The binder covered a largely helical surface of a bacterial carboxymuconolactone decarboxylase-like domain-containing protein, where charged side chains and short loops surround a small nonpolar patch. All structures and binding effects described here were predicted by computation, and none was measured in a laboratory.

Target sequence: MAEQPTWIQQLQQRTPQFAESYLAQRENILKDGAIPAKYKILMTMIVDAITAHPDGCANIANRARAAGASEAEINEAVEVAYLFGGTPALVTAVNAFRTS

Starting binder, an antibody Fv: VH: EVQLLESGGGLVQPGGSLRLSCAASGFTLDNSLMSWVRQAPGKGLEWVSSIFLDDGLTYYADSVKGRFTISRDNSKNTLYLQMNSLRAEDTAVYYCARDSLDEDNYYYGMAVWGQGTTVTVSS VL: QAVLTQPASLSASPGASASLTCTLRSGINVGDRYIYWYQQKPGSPPQYLLRYYSDSEKQQGSGVPSRFSGSKDASANAGILLISGLQSEDEADYYCMIIRYMYKVFGGGTKLTVL

Modelled complex:
């Protein structure tokens, strides 16, 4: 059978005008501005760590790498997540680390 | 033995359409970041489009936005570039490239390239 | 204003070193970016050489000789590809690339001639 649609594809199928608006807004918020895009993506990683979504944190770290974040920059974002999110955020945020 | 093989290039008139394919072997597309890059005759490299294959988010160069669509078929382990409303300036060799090389989704910056397929847009 | 500027050509003798520059536009800091380098020979696809962020955050492409290395010149806002011990097969076009958000941006390329 056909593969399952992603959450973006489901949004595009069910609410296409909202999906178009969401994707345009996401790009406008995350692209380079006063803050380089890679740092804004790391900010979203910190928020995801605080809300305790381990798979989300790993995926966002990979998006940050794709946007040019260094491992040292990712390590510092993990520390920031701990500073204001405590140990639960830290436990989630370590999913940002590379396995090797 | 990660390999990429492009196909589907050819001669097409302005305003026409063409679909390029990129068959992947030695890895599965499901977690890869994949890109198309083109090179006009005698010119430099120009990035065209990328897709994150985990969530399907796509990105396009301004020069092709609204005309080109990147997609995949995981059952065939194949990446596609649908090119519509073609213009003379789209004439180029089109390469597909893998942007990550391992299962941890580490980003390498297009470390594996195909041989390219030639698109000529001419009246 | 080009995002990345590379000299169009460079010549060097066999056995010498070549230093290829990739200058970033004002407003983009070389210290914040991986600089990616690609080699392309006539009739062939580009080949990934290496990327460089810092001495502790860099990667050599598979099978790329260690005589290829990356660095940065912060005062010139530039990435540098150094090729030492030049060989005749190093004659090629060399492209730098950076990432802005999810967009790849290539330099115009430098044609290296080994005389």
């Amino acid at each position: 059978m056909a593969e399952q649609p992603t959450w973006i594809q489901q949004l595009q199928q069910r609410t296409p005008q909202f999906a178009e608006s969401y994707l345009a807004q996401r790009e406008n918020i995350l692209k380079d501005g006063a803050i380089p895009a890679k740092y804004k993506i790391l900010m979203t990683m910190i928020v995801d760590a605080i809300t305790a979504h381990p798979d989300g944190c790993a995926n966002i770290a990979n998006r940050a790498r794709a946007a040019g974040a260094s491992e040292a920059e990712i390590n510092e974002a993990v520390e920031v997540a701990y500073l204001f999110g405590g140990t639960p955020a830290l436990v989630t945020a370590v999913n940002a680390f590379r396995t090797s | 033995e990660v390999q990429l093989l492009e196909s589907g290039g050819g001669l097409v008139q302005p305003g026409g359409s063409l679909r390029l394919s990129c068959a992947a072997s030695g890895f599965t597309l499901d977690n890869s970041l994949m890109s198309w890059v083109r090179q006009a005759p005698g010119k430099g490299l120009e990035w065209v489009s990328s897709i994150f294959l985990d969530d399907g988010l796509t990105y396009y160069a301004d020069s092709v936005k609204g005309r080109f669509t990147i997609s995949r078929d995981n059952s065939k382990n194949t990446l596609y570039l649908q090119m519509n409303s073609l213009r003379a300036e789209d004439t180029a060799v089109y390469y597909c490239a893998r942007d990550s090389l391992d299962e941890d989704n580490y980003y390498y910056g297009m470390a594996v390239w195909g041989q390219g397929t030639t698109v000529t847009v001419s009246s | 204003q080009a995002v990345l500027t590379q000299p169009a050509s460079l010549s060097a003798s066999p056995g010498a070193s070549a230093s290829l520059t990739c200058t970033l536009r004002s407003g983009i800091n070389v210290g914040d970016r991986y600089i990616y380098w690609y080699q392309q020979k006539p009739g062939s696809p580009p080949q990934y050489l290496l990327r460089y962020y810092s001495d502790s955050e860099k990667q050599q492409g598979s099978g790329v000789p260690s005589r290829f290395s990356g660095s940065k010149d912060a005062s010139a806002n530039a990435g540098i590809l150094l090729i030492s011990g030049l060989q005749s097969e190093d004659e090629a076009d060399y492209y730098c690339m950076i990432i802005r958000y999810m967009y790849k941006v290539f330099g115009g390329g430098t044609k290296l001639t080994v005389l």

Residues are numbered sequentially along each chain, without an antibody numbering scheme. At the start, the heavy-chain CDR-H2 loop met target T6, I8, R63 and A66. The light-chain CDR-L3 lay across target E27, L30, I41, A66 and A67, while CDR-L1 and CDR-L2 reached target K38 and the stretch from G68 to E73.

## Candidate 1: light-chain E57->H

Of the starting design and its light-chain E57->H variant, the better predicted binder was by far the starting design. The CDR-L2 glutamate had rested against target S70 and E71 and hydrogen-bonded to the backbone of E71 and A72. With histidine, the binder could not be placed reliably. A carboxylate suits the exposed backbone amides at the start of a helix, and histidine was probably a poor substitute.

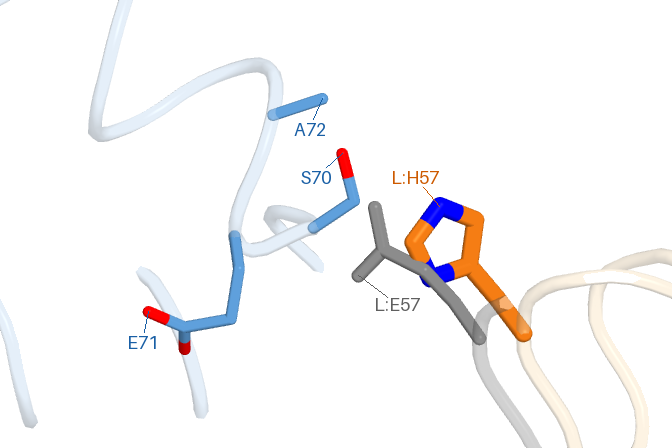
Light-chain E57->H beside target S70, E71 and A72, with the old side chain in gray, the new one in orange and target residues in blue. Dashes in these pictures mark polar contacts in a single prediction; the discussion ignores those that don't recur across predictions.

## Candidate 2: heavy-chain D55->E

With heavy-chain D55->E in the binder, predicted affinity fell. The CDR-H2 aspartate had made a salt bridge with target R63 and a backbone hydrogen bond with target T6. Glutamate kept the bridge, lay against R63 and also paired with target R26, but lost the bond to T6. The shorter side chain may have seated the loop better, outweighing the added charge pairing.

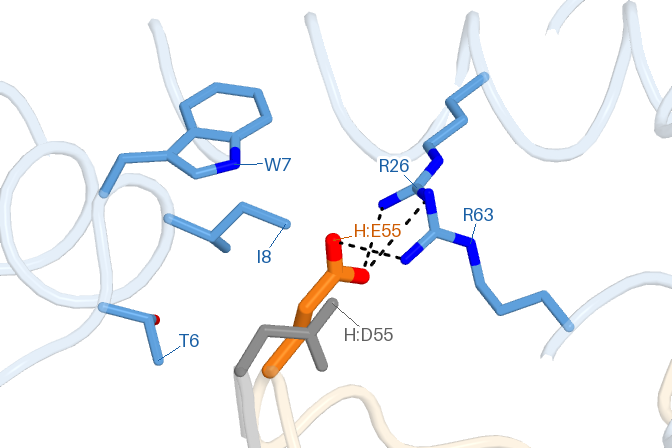
Heavy-chain D55->E with target T6, I8, R26 and R63.

## Candidate 3: light-chain E57->N

Compared with the best design so far, still the starting one, light-chain E57->N showed a loss of predicted affinity. No dependable model of the complex emerged, so the new contacts were unknown. Asparagine can form hydrogen bonds, but it may have lacked the reach or charge to hold the backbone of target E71 and A72.

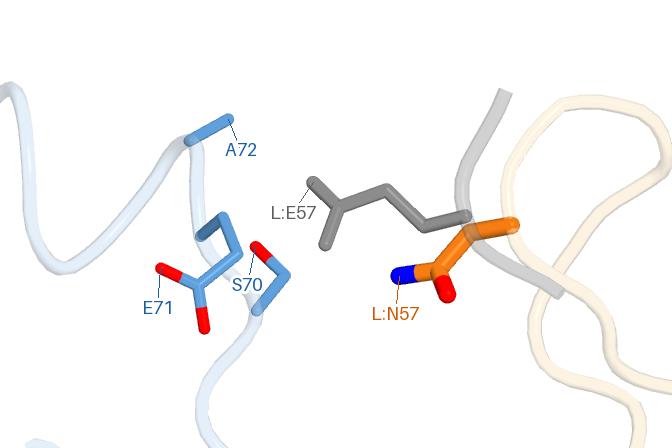
Light-chain E57->N next to target S70, E71 and A72.

## Candidate 4: light-chain R33->K

When light-chain R33->K was introduced, predicted binding was essentially unchanged, and the mutation was not kept. The CDR-L1 arginine had only grazed target D32 and K38, whereas lysine formed a salt bridge with target D32. Meanwhile, light-chain M102 lost contact with target A66. These changes may have cancelled, or the bridge may have been worth little.

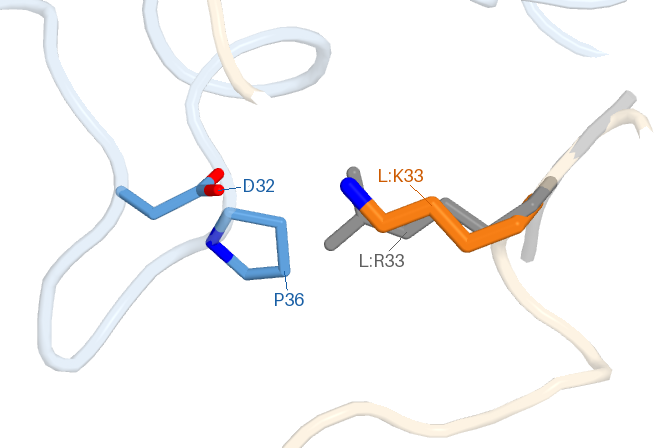
Light-chain R33->K near target D32 and P36.

## Candidate 5: light-chain Y101->V

Between the best design so far and the light-chain Y101->V variant, the predictions favored the existing design by a wide margin. This CDR-L3 tyrosine had nestled among target E27, L30, K31, A37 and I41. The valine variant had no trustworthy placement on the target. Although hydrophobic, valine was probably too small to span the surface that the ring had covered.

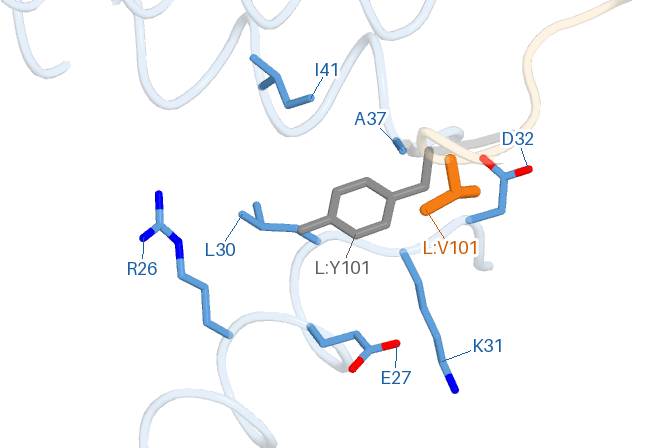
Light-chain Y101->V among target E27, L30, K31, A37 and I41.

## Candidate 6: light-chain R100->Q

Once the binder carried light-chain R100->Q, its predicted affinity rose, and this became the best design so far. The CDR-L3 arginine had formed a salt bridge with target D32, which glutamine merely brushed. However, light-chain Y101 gained a backbone hydrogen bond to that aspartate, and light-chain Y53 settled against target E73. Light-chain I99 and M102 both lost contact with target A66. The contacts gave no clear explanation, though a small shift in how the light chain sat may have repaid the lost bridge.

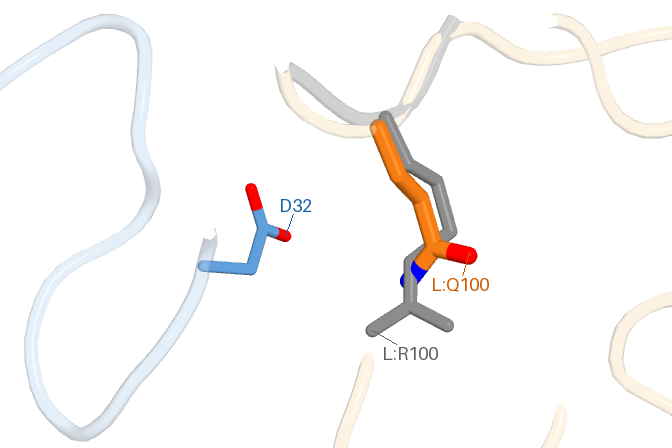
Light-chain R100->Q beside target D32.

## Candidate 7: light-chain Y53->N

Relative to the best design so far, light-chain Y53->N brought a loss of computed affinity. The CDR-L2 tyrosine had hydrogen-bonded to target K38 and E73 and leaned on S70 and E73, while asparagine scarcely reached K38. Light-chain Y103 gained packing against target E27, but light-chain D32 lost its hydrogen bond to target Y39, and light-chain E57 lost its hold on the backbone of target E71 and A72. The tyrosine thus seemed to help position its neighbors.

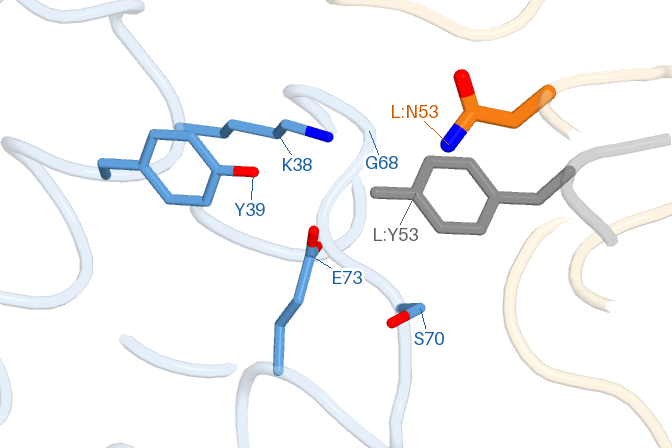
Light-chain Y53->N with target K38, Y39, S70 and E73.

## Candidate 8: light-chain Y53->A

Introducing light-chain Y53->A weakened predicted binding. Alanine made no lasting contact with the target. The backbone hydrogen bonds linking light-chain E57 to target E71 and light-chain Y101 to target D32 also disappeared. A methyl group offers neither a ring's surface nor a hydroxyl, which likely accounted for the loss.

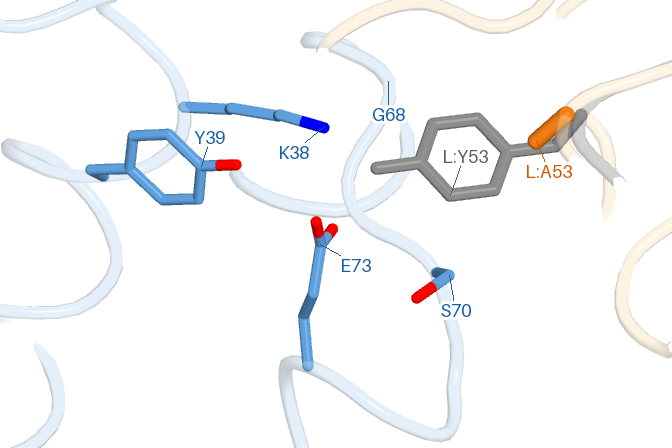
Light-chain Y53->A near target K38, S70 and E73.

## Candidate 9: light-chain Y53->T

Of the light-chain Y53->T variant and the best design so far, the latter was expected to bind better. Threonine found no stable partner on the target, and light-chain D32 lost its hydrogen bond to target Y39. New packing of heavy-chain L57 on target L23 and light-chain I99 on target A66 did not compensate. Together, the three replacements suggested that a polar group was of little use here without tyrosine's reach.

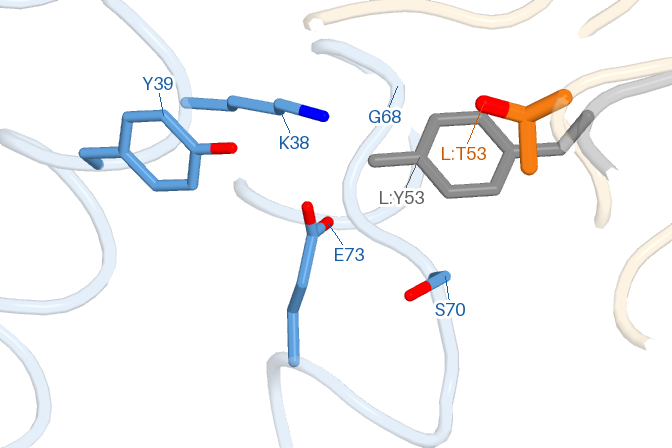
Light-chain Y53->T alongside target K38, S70 and E73.

## Candidate 10: light-chain E57->N

With light-chain E57->N, this time in the design carrying light-chain Q100, modelled affinity fell. Asparagine only skimmed target S70 and made none of glutamate's bonds to the target backbone. Light-chain Y53 also stopped packing against target S70 and E73, and light-chain Y101 lost its backbone bond to target D32. Light-chain E57 and Y53 appeared to support each other.

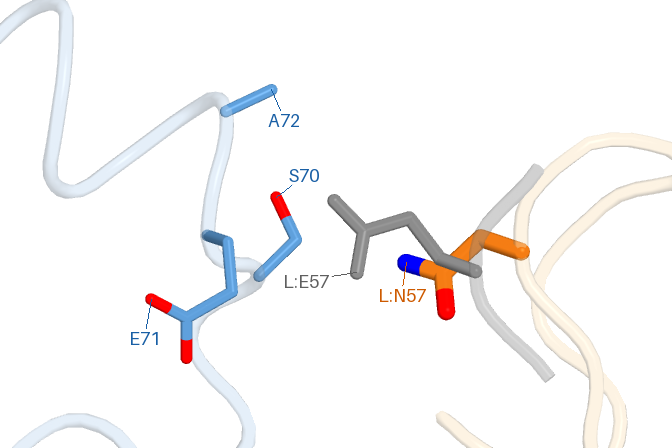
Light-chain E57->N with target S70, E71 and A72.

## Candidate 11: light-chain M102->F

In comparison with the best design so far, light-chain M102->F showed a gain in predicted affinity and was carried forward. The CDR-L3 methionine had packed only against target R63. Phenylalanine kept that contact and extended to target I41, A66 and A67, while heavy-chain L57 picked up target L23. The broad, rigid ring probably covered the nonpolar patch more fully than flexible methionine had.

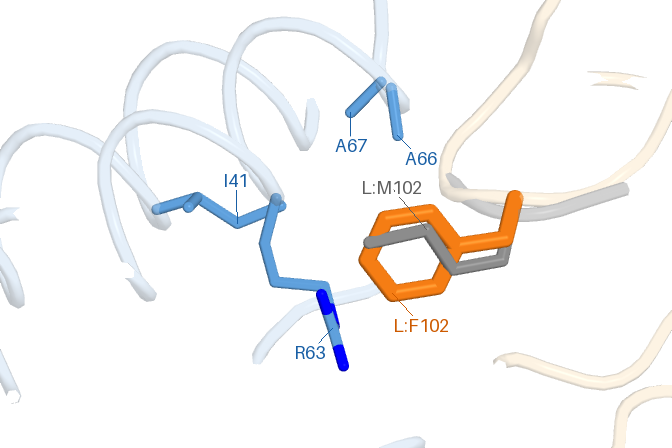
Light-chain M102->F among target I41, R63, A66 and A67.

## Candidate 12: light-chain Y34->S

When light-chain Y34->S was introduced, computed binding weakened. The CDR-L1 tyrosine had lain over target G68 and S70, whereas serine kept no consistent contact. Small residues leave a loop's backbone accessible to a flat ring, and serine was presumably too short to take advantage of that.

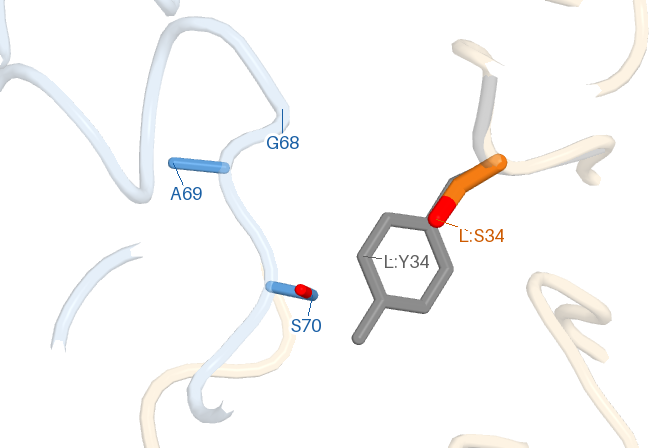
Light-chain Y34->S beside target G68, A69 and S70.

## Candidate 13: heavy-chain Y59->K

Between the heavy-chain Y59->K variant and the best design so far, the existing design was much the better predicted binder. The CDR-H2 tyrosine had made only glancing contact with target E27. Lysine might have paired with that glutamate, yet the variant yielded no reliable bound structure. The contacts did not explain so large a loss, though the ring may have supported the binder's own loops.

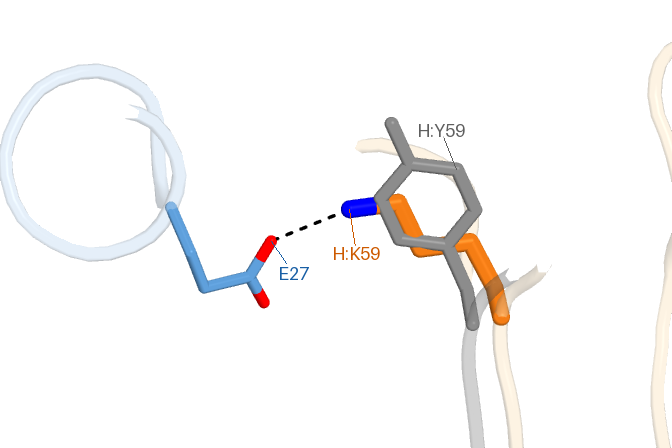
Heavy-chain Y59->K near target E27.

## Candidate 14: heavy-chain Y106->K

With heavy-chain Y106->K in place, predicted affinity rose, and the mutation was kept. The CDR-H3 tyrosine had rested against target N62, R65 and R98, while lysine lay along target R65 and T99. No new salt bridge appeared, and the contacts left the gain unexplained. A slender, flexible side chain may simply have fitted better beside the target's C-terminal tail.

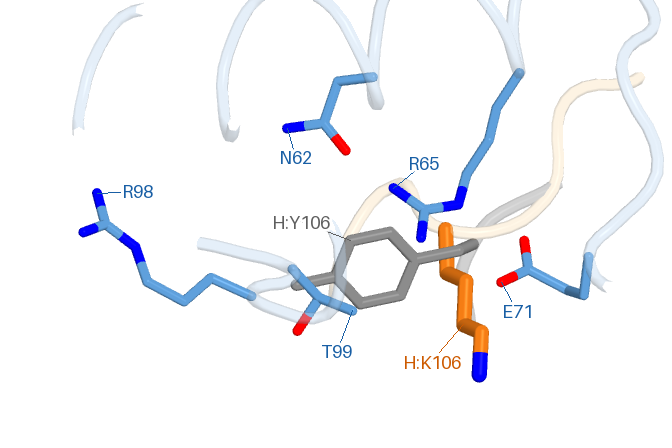
Heavy-chain Y106->K with target N62, R65, E71, R98 and T99.

## Candidate 15: light-chain R33->Y

Compared with the best design so far, light-chain R33->Y showed no real change in predicted affinity and was not adopted. By this stage the arginine formed a salt bridge with target D32, which tyrosine replaced with a hydrogen bond. As with lysine earlier, the exact kind of polar contact here seemed to matter little.

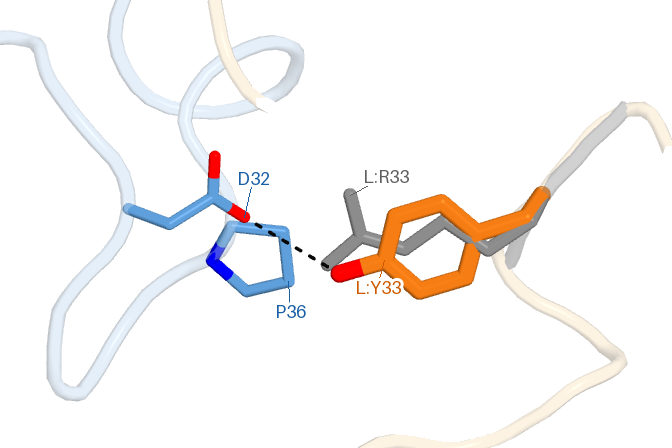
Light-chain R33->Y beside target D32 and P36.

## The final design

The best design overall combined light-chain R100->Q/M102->F with heavy-chain Y106->K. It was predicted to bind far better than the starting design, and its interface was modelled with confidence.

Final sequence: VH: EVQLLESGGGLVQPGGSLRLSCAASGFTLDNSLMSWVRQAPGKGLEWVSSIFLDDGLTYYADSVKGRFTISRDNSKNTLYLQMNSLRAEDTAVYYCARDSLDEDNKYYGMAVWGQGTTVTVSS VL: QAVLTQPASLSASPGASASLTCTLRSGINVGDRYIYWYQQKPGSPPQYLLRYYSDSEKQQGSGVPSRFSGSKDASANAGILLISGLQSEDEADYYCMIIQYFYKVFGGGTKLTVL

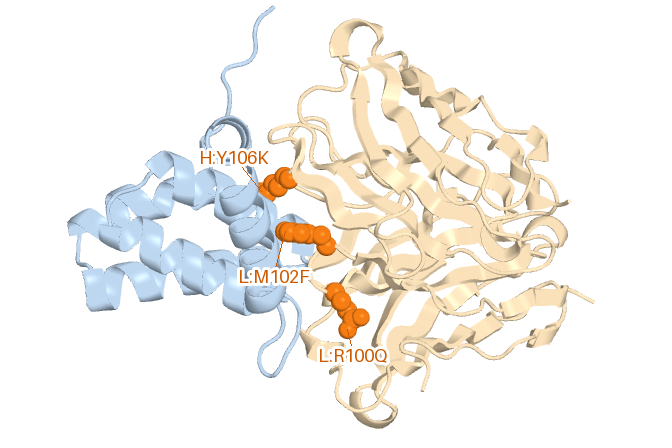
The whole final complex, with the target in pale blue, the binder in pale orange and the side chains changed by light-chain R100->Q/M102->F and heavy-chain Y106->K as orange spheres.

## What the predictions favored

The predictions favored aromatic side chains across the light-chain interface: Y101 against target L30, A37 and I41, F102 over target I41, A66 and A67, Y34 on the loop at target G68, and Y53 reaching target K38 and E73. They also favored acids of the right length, with light-chain E57 at the backbone of target E71 and A72 and heavy-chain D55 beside target R63. Glutamine was preferred to arginine at light-chain 100, and lysine to tyrosine at heavy-chain 106, while light-chain 33 tolerated arginine, lysine or tyrosine.

The predictions argued against shrinking light-chain Y34, Y53 or Y101, removing the carboxylate of light-chain E57, lengthening heavy-chain D55, or putting lysine in place of heavy-chain Y59. Salt bridges alone were a poor guide, since predicted binding fell or held steady where one was added and rose in a candidate that gave one up.